The target was a 2-iminobutanoate/2-iminopropanoate deaminase from Alphaproteobacteria, possibly just one domain of it. The site combined a loop (Lys40, Pro41, Asp42, Gly43, Thr44) with a helical surface (Glu51, Gln55, Lys58, Leu62, Glu65).

Target sequence: MLIRRNPETVAAPPNGRYSHSVETPENSRWLHIAGQVGIKPDGTIPNTIEEQDDQVWKNTMLVLENAGFGPDDIVKMTIYSTDPNCIDSHMENRKKYLNEGKMPATTWLNISSLATPALLIEMEAVAAKKV

The binder was an antibody Fv. Its residues are marked HC (heavy chain) or LC (light chain) and numbered sequentially along each chain, while unmarked residues belong to the target.

Starting design: VH: QVQLQQSDAELVKPGASVKISCKASGYTFTEYAMHWAKQKPEQGLEWIGYIKPDDGYTKYNEKFKGKATLTADKSSSTAYMQLNSLTSEDSAVYFCKRIPEDHWGQGTTLTVSS VL: DIQMTQSPASLSVSVGETVTITCRASENIDDDLAWYQQKQGKSPQLLVYAASKLADGVPSRFSGSGSGTQYSLKINSLQSEDFGSYYCQHNEMLPLTFGGGTRLEIK

Predicted complex (target, then binder):
Amino acid sequence: MLIRRNPETVAAPPNGRYSHSVETPENSRWLHIAGQVGIKPDGTIPNTIEEQDDQVWKNTMLVLENAGFGPDDIVKMTIYSTDPNCIDSHMENRKKYLNEGKMPATTWLNISSLATPALLIEMEAVAAKKV
Amino acid sequence: QVQLQQSDAELVKPGASVKISCKASGYTFTEYAMHWAKQKPEQGLEWIGYIKPDDGYTKYNEKFKGKATLTADKSSSTAYMQLNSLTSEDSAVYFCKRIPEDHWGQGTTLTVSS
Amino acid sequence: DIQMTQSPASLSVSVGETVTITCRASENIDDDLAWYQQKQGKSPQLLVYAASKLADGVPSRFSGSGSGTQYSLKINSLQSEDFGSYYCQHNEMLPLTFGGGTRLEIK
Repeated sequence: MLIRRNPETVAAPPNGRYSHSVETPENSRWLHIAGQVGIKPDGTIPNTIEEQDDQVWKNTMLVLENAGFGPDDIVKMTIYSTDPNCIDSHMENRKKYLNEGKMPATTWLNISSLATPALLIEMEAVAAKKV
Repeated sequence: QVQLQQSDAELVKPGASVKISCKASGYTFTEYAMHWAKQKPEQGLEWIGYIKPDDGYTKYNEKFKGKATLTADKSSSTAYMQLNSLTSEDSAVYFCKRIPEDHWGQGTTLTVSS
Repeated sequence: DIQMTQSPASLSVSVGETVTITCRASENIDDDLAWYQQKQGKSPQLLVYAASKLADGVPSRFSGSGSGTQYSLKINSLQSEDFGSYYCQHNEMLPLTFGGGTRLEIK
């Protein structure tokens, strides 16, 4: 079972949107998830970052499921965005995919570009569960 | 003007193979995926798969794996679909299509007749 | 695979009538649905994408609606040029399955 902590000596995450730390148990199996981008099943890239963000989540959930992991097993996420104004919408959207009280540790980075100009957001993750 | 020009209708014997072409013009061929679909008069449309001409990456409907092979030639801006081991069930109109903007080829009629 | 059930299979209607065609997905497709029109002997043409957005050049008498597993295409004040076949297709996961089609015949 993952142990999620928000020490009282550090400012609380706004609205419980993430955990300050996630500790894994001994003898865990790990899944390192490559950065997912907002490419749809037909090979197209949506024009808006909101649409790409939702597709990134769908892709991440499919990668987890394929390996026998679930959203509660996510330890850490790192989000790379080309739009500094979308962090609140992303944090709201994650509630669609993650369970309340079980938020991963999260880093948000604003960057100048991803692999191509059409890609607006990318998310990588690490998951773990006890063997 | 985006245009997808498909090869002419084919009449072939069972067991043969055929290669249908889709020549693209009016856009940068390598920037868009090329999709293929099959249409039988009484059974509607079926999605076959797509190819990304830039790197040759393909995705297939499982139903068509082994039946269809998608390729692309960047130098001629032409996508190809080869259909193998033809039977009467392969008789249909076949379309190529570019997305995300909606552009379809005119269709290629394949008739497999003994 | 996501199955797409389209109804009705055919309709005979008069010019000026309002028509609704439905498409049901076997699981949630999150508005990842397109509608195509195909006139006899022609290639399909996109009418609606993302469940409700009209493609460029499509008359405003066409509208798409729905969410989750239930979607509809509505044609207000049917015109003679609207006869033909209509197909839905999802883009939620591979394979990109089409509905069975609706043939719209002008009475």

Nothing was measured in a lab: the structures were predicted, and every outcome came from scoring the modelled interface. Each candidate was built on, and compared with, the best design so far, called the reference.

The first candidate combined HC Ala33→Ile with LC Asp30→Leu. The alanine had no steady contact, while the aspartate formed salt bridges with Lys58 and Lys96 but sat near the like-charged Asp54. It ranked higher and became the reference. HC Ile33 packed against Gly43 and Thr44, and HC Tyr50 now reached Gly43 too. LC Leu30 lay against Lys58 and hydrogen-bonded to it through the backbone. Fuller loop coverage and relief of charge repulsion plausibly outweighed the lost salt bridges.

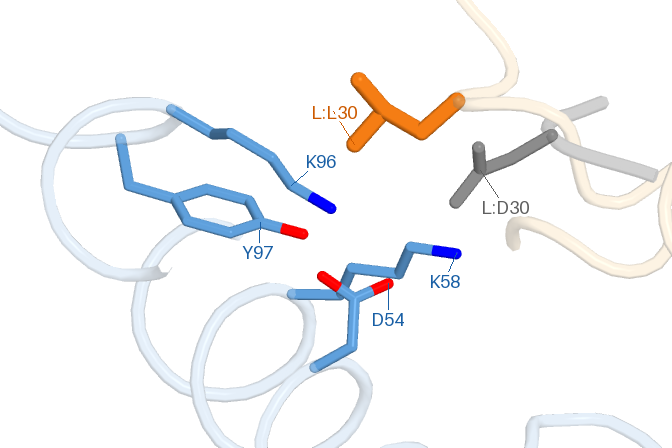
LC Asp30→Leu beside Asp54, Lys58, Lys96 and Tyr97, with the old side chain gray, the new one orange and target residues blue. The close-ups each come from a single predicted structure, whose polar contacts are dashed; the discussion ignores those that don't recur across predictions.

Next came HC Tyr50→Phe and LC Leu30→Phe, at residues resting on Asp42 and Gly43, and on Lys58, respectively. The ranking hardly moved, so the reference stayed. Both phenylalanines kept that packing, although the backbone hydrogen bond to Lys58 disappeared. The tyrosine's hydroxyl therefore seemed dispensable.

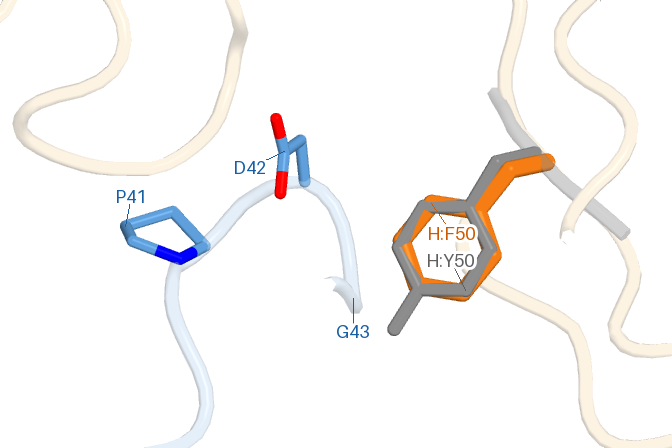
HC Tyr50→Phe with Pro41, Asp42 and Gly43.

HC Ile33→Gln was then paired with LC Leu96→Val. The isoleucine covered Gly43 and Thr44, and the leucine touched Pro41 and Asp42. This candidate ranked far lower and could not be placed confidently on the target. Making one side chain polar and shortening the other may have loosened the fit around the loop.

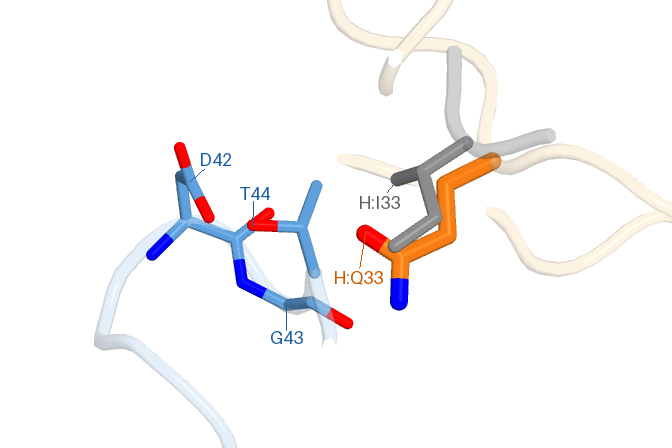
HC Ile33→Gln, laid onto the reference pose, with Asp42, Gly43 and Thr44.

LC Glu92→Val and LC Met93→Lys replaced neighbours that only grazed Pro41 and Leu62. The glutamate's starting salt bridge to Lys58 had by then faded to a faint contact. The pair ranked higher, and both replacements were carried forward. LC Val92 remained peripheral, but LC Lys93 settled against Leu62. Lysine's hydrocarbon stem can cover a nonpolar patch while its charge stays in water, which may explain the gain, though neither replacement was tested alone.

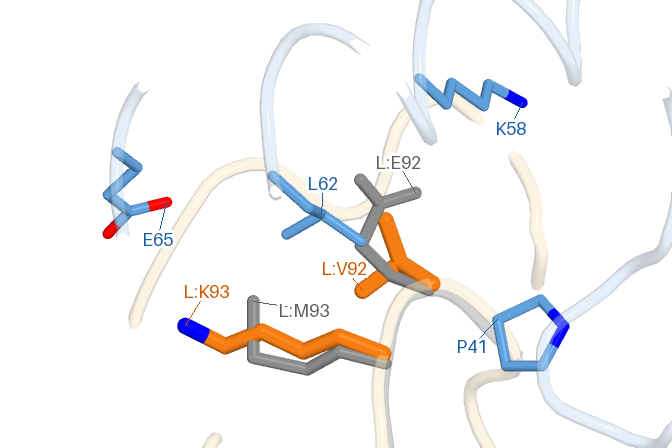
LC Met93→Lys and LC Glu92→Val near Pro41, Lys58, Leu62 and Glu65.

Another candidate carried LC Asp32→Glu and LC Val92→Lys. The aspartate was salt-bridged to Lys40 and Lys58, whereas the valine just brushed Pro41 and Leu62. It ranked higher and took over as the reference. LC Glu32 kept both bridges and added packing against Lys58, and LC Lys92 joined its neighbour on Leu62. Extra reach probably helped at one or both positions.

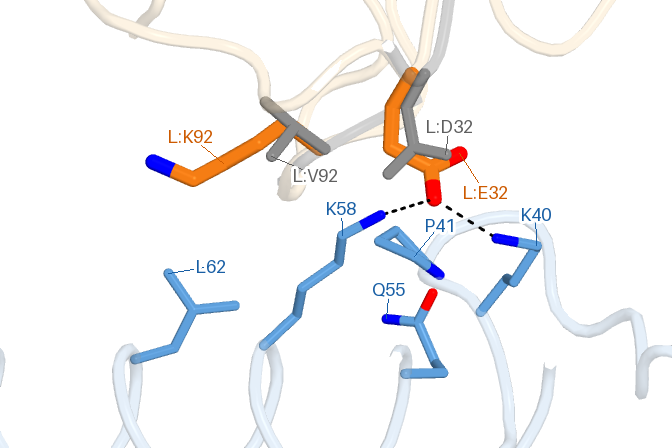
LC Asp32→Glu and LC Val92→Lys among Lys40, Pro41, Gln55, Lys58 and Leu62.

LC Glu32→Arg and LC Asn91→Glu altered the acid between the target lysines and an asparagine that hydrogen-bonded to Asp42's side chain and backbone. The result ranked far lower, with no reliable binding mode. Each replacement would be expected to bring like charges together: arginine facing lysines, and glutamate facing aspartate.

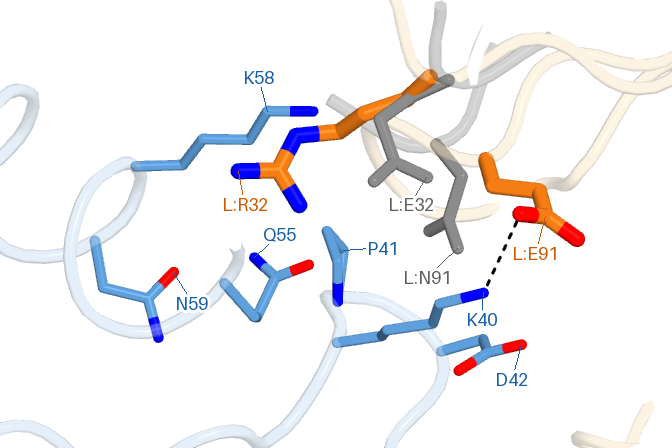
LC Glu32→Arg and LC Asn91→Glu with Lys40, Pro41, Asp42, Gln55, Lys58 and Asn59.

HC Tyr50→Trp enlarged the ring lying on Asp42 and Gly43, while LC Glu32→Met removed the charge paired with Lys40 and Lys58. Together they ranked far lower and left the pose uncertain. Methionine is about as long as glutamate but cannot form salt bridges, and tryptophan may also have crowded the loop.

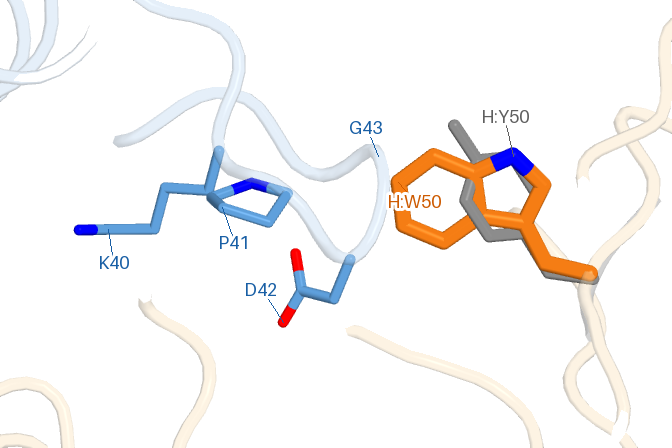
HC Tyr50→Trp, overlaid on the reference pose, near Lys40, Pro41, Asp42 and Gly43.

The following candidate took HC Ile33→Leu, at the contact with Gly43 and Thr44, and HC Pro100→Val, also facing Thr44. It ranked lower. HC Val100 still touched Thr44, but HC Leu33 reached only Gly43. Isoleucine's branch near the backbone may have suited this spot better, although losing proline's rigidity could also have mattered.

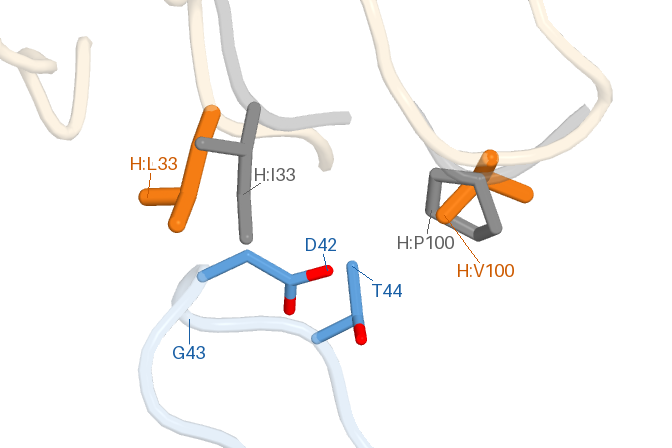
HC Ile33→Leu and HC Pro100→Val beside Asp42, Gly43 and Thr44.

LC Leu30→Pro and LC Glu32→Leu changed both residues lying against Lys58, the latter also bridging to Lys40. This combination ranked far lower, and no trustworthy complex emerged. Leucine offered the lysines no countercharge, and proline, which restricts the backbone and lacks an amide hydrogen, may have distorted the antibody loop.

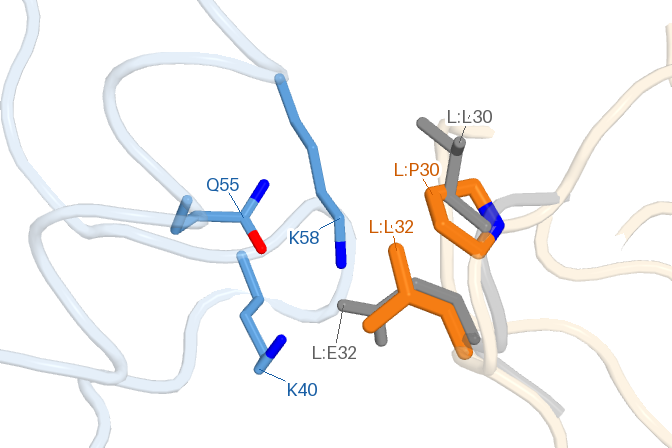
LC Glu32→Leu and LC Leu30→Pro, placed on the reference pose, with Lys40, Gln55 and Lys58.

HC Tyr50→Glu swapped the ring over Asp42 and Gly43 for an acid, and LC Glu32→Tyr did the reverse at Lys40 and Lys58. The candidate ranked far lower, without a dependable pose. It probably put negative charge where Asp42 repelled it, while removing it where the lysines favored it.

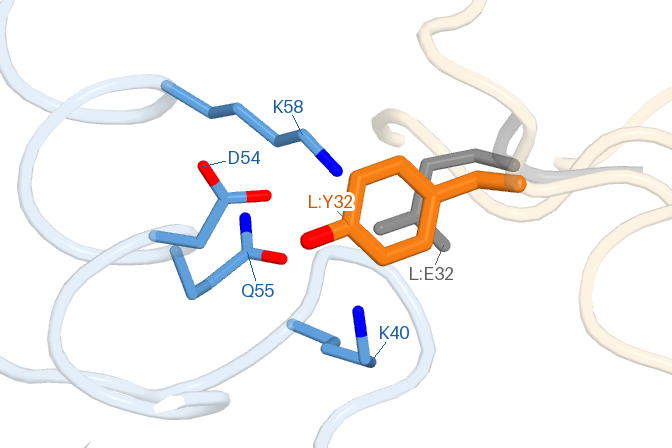
LC Glu32→Tyr, superposed on the reference pose, near Lys40, Asp54, Gln55 and Lys58.

LC Glu32→Leu, at the lysine pair, was also tried with LC Leu96→Ile, at a contact with Asp42. Again the design ranked far lower and its placement was unclear. Because leucine to isoleucine is a modest change, the missing salt bridges were the likelier cause.

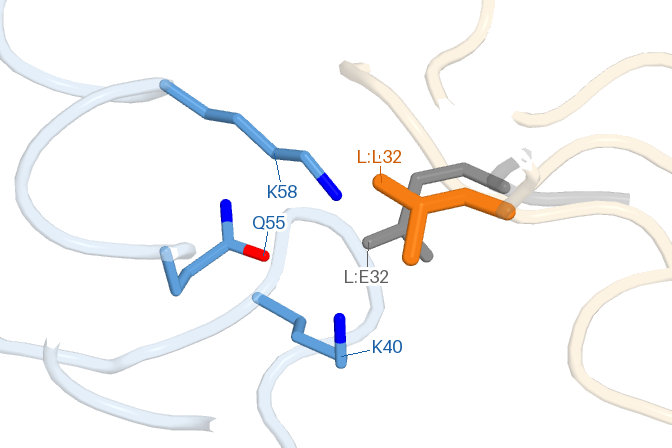
LC Glu32→Leu, laid onto the reference pose, beside Lys40, Gln55 and Lys58.

HC His35→Phe and HC Ile99→Val came next. The histidine touched Asp42 and hydrogen-bonded to its backbone, and the isoleucine spanned Asp42 and Thr44. This pairing ranked far lower. HC Phe35 still met Asp42 but could not hydrogen-bond, and HC Val99 kept only Thr44. HC Ile33 also lost Thr44 and HC Tyr50 lost its loop contacts, suggesting that the heavy chain's fit had loosened more widely.

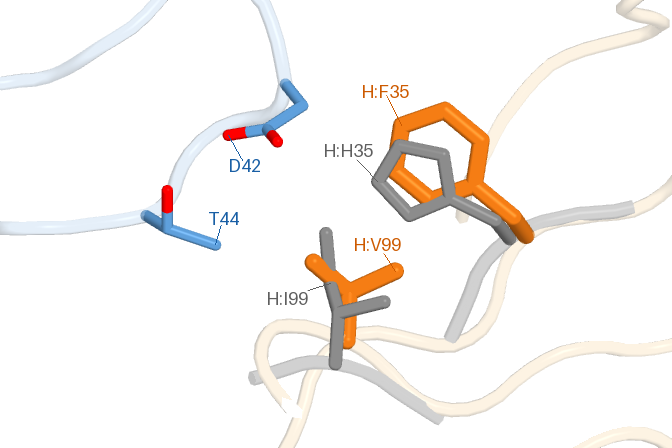
HC Ile99→Val and HC His35→Phe with Asp42 and Thr44.

HC Ile33→Gln, over Gly43 and Thr44, returned alongside LC Leu96→Lys, next to Asp42. The candidate ranked far lower, and its docking was too uncertain to read. Lysine might have paired with Asp42, but any such benefit apparently failed to offset the loss of nonpolar side chains around the loop.

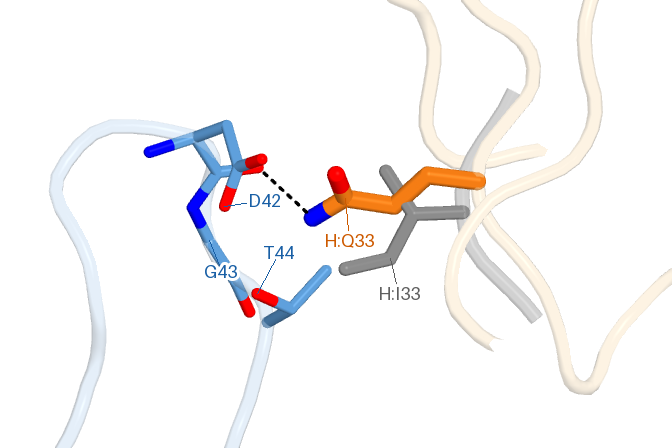
HC Ile33→Gln near Asp42, Gly43 and Thr44.

HC Ile33→Ser shrank the side chain covering Gly43 and Thr44, while LC Glu32→Trp put a large ring at the partner of Lys40 and Lys58. These ranked far lower, giving no convincing pose. Serine was probably too small to cover the loop, and tryptophan could not supply the negative charge.

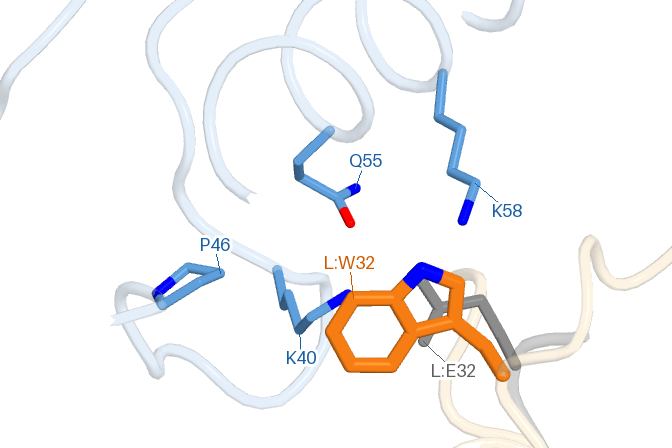
LC Glu32→Trp, overlaid on the reference pose, with Lys40, Pro46, Gln55 and Lys58.

HC Thr28→Lys, at a position with no steady target contact, accompanied LC Asn91→Glu, at the hydrogen-bonding partner of Asp42. The design ranked far lower. HC Lys28 stayed clear of the target, while LC Glu91 sat close to Asp42 without the hydrogen bonds. HC Ile33 lost Thr44, LC Leu30 its hydrogen bond to Lys58, and LC Glu32 its bridge to Lys40. Repulsion between LC Glu91 and Asp42 was the likeliest trigger.

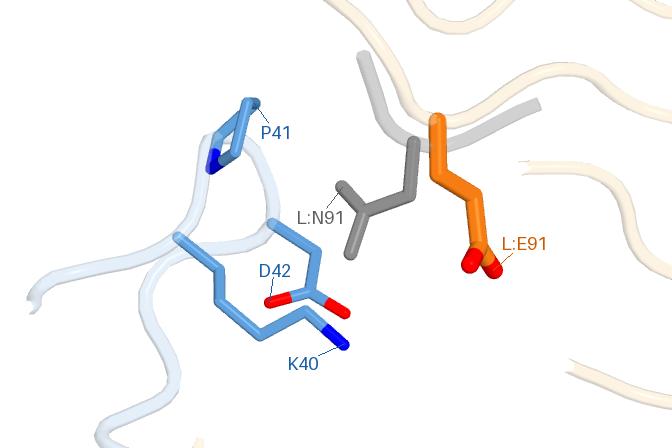
LC Asn91→Glu beside Lys40, Pro41 and Asp42.

The best design overall was the fifth candidate, which ranked far higher than the start and had a confidently predicted interface. Its net replacements were HC Ala33→Ile, LC Asp30→Leu, LC Asp32→Glu, LC Glu92→Lys and LC Met93→Lys.

Final design: VH: QVQLQQSDAELVKPGASVKISCKASGYTFTEYIMHWAKQKPEQGLEWIGYIKPDDGYTKYNEKFKGKATLTADKSSSTAYMQLNSLTSEDSAVYFCKRIPEDHWGQGTTLTVSS VL: DIQMTQSPASLSVSVGETVTITCRASENILDELAWYQQKQGKSPQLLVYAASKLADGVPSRFSGSGSGTQYSLKINSLQSEDFGSYYCQHNKKLPLTFGGGTRLEIK

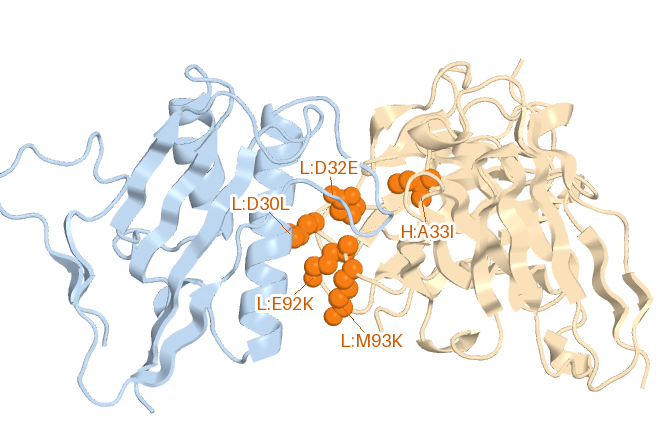
The whole final complex, with the target pale blue, the binder pale orange and side chains that differ from the start as orange spheres.

Although paired replacements left individual effects uncertain, the predictions favored a close, uncharged fit around the Asp42 loop. HC His35 and LC Asn91 supplied hydrogen bonds, HC Tyr50 an aromatic ring (phenylalanine seemed tolerated), and HC Ile33, HC Ile99, HC Pro100, LC Leu94 and LC Leu96 nonpolar cover from Pro41 to Thr44. Elsewhere they favored an acid at LC 32, with glutamate in the best design, to meet Lys40 and Lys58, a hydrophobic residue at LC 30, and long side chains such as lysine at LC 92 and 93 against Leu62. The unchanged LC Lys53 added a salt bridge to Glu51. The things to avoid, by these predictions, were new acids beside Asp42, polar or smaller replacements in the packing around the loop, loss of its hydrogen-bond partners, and removal of the negative charge at LC 32.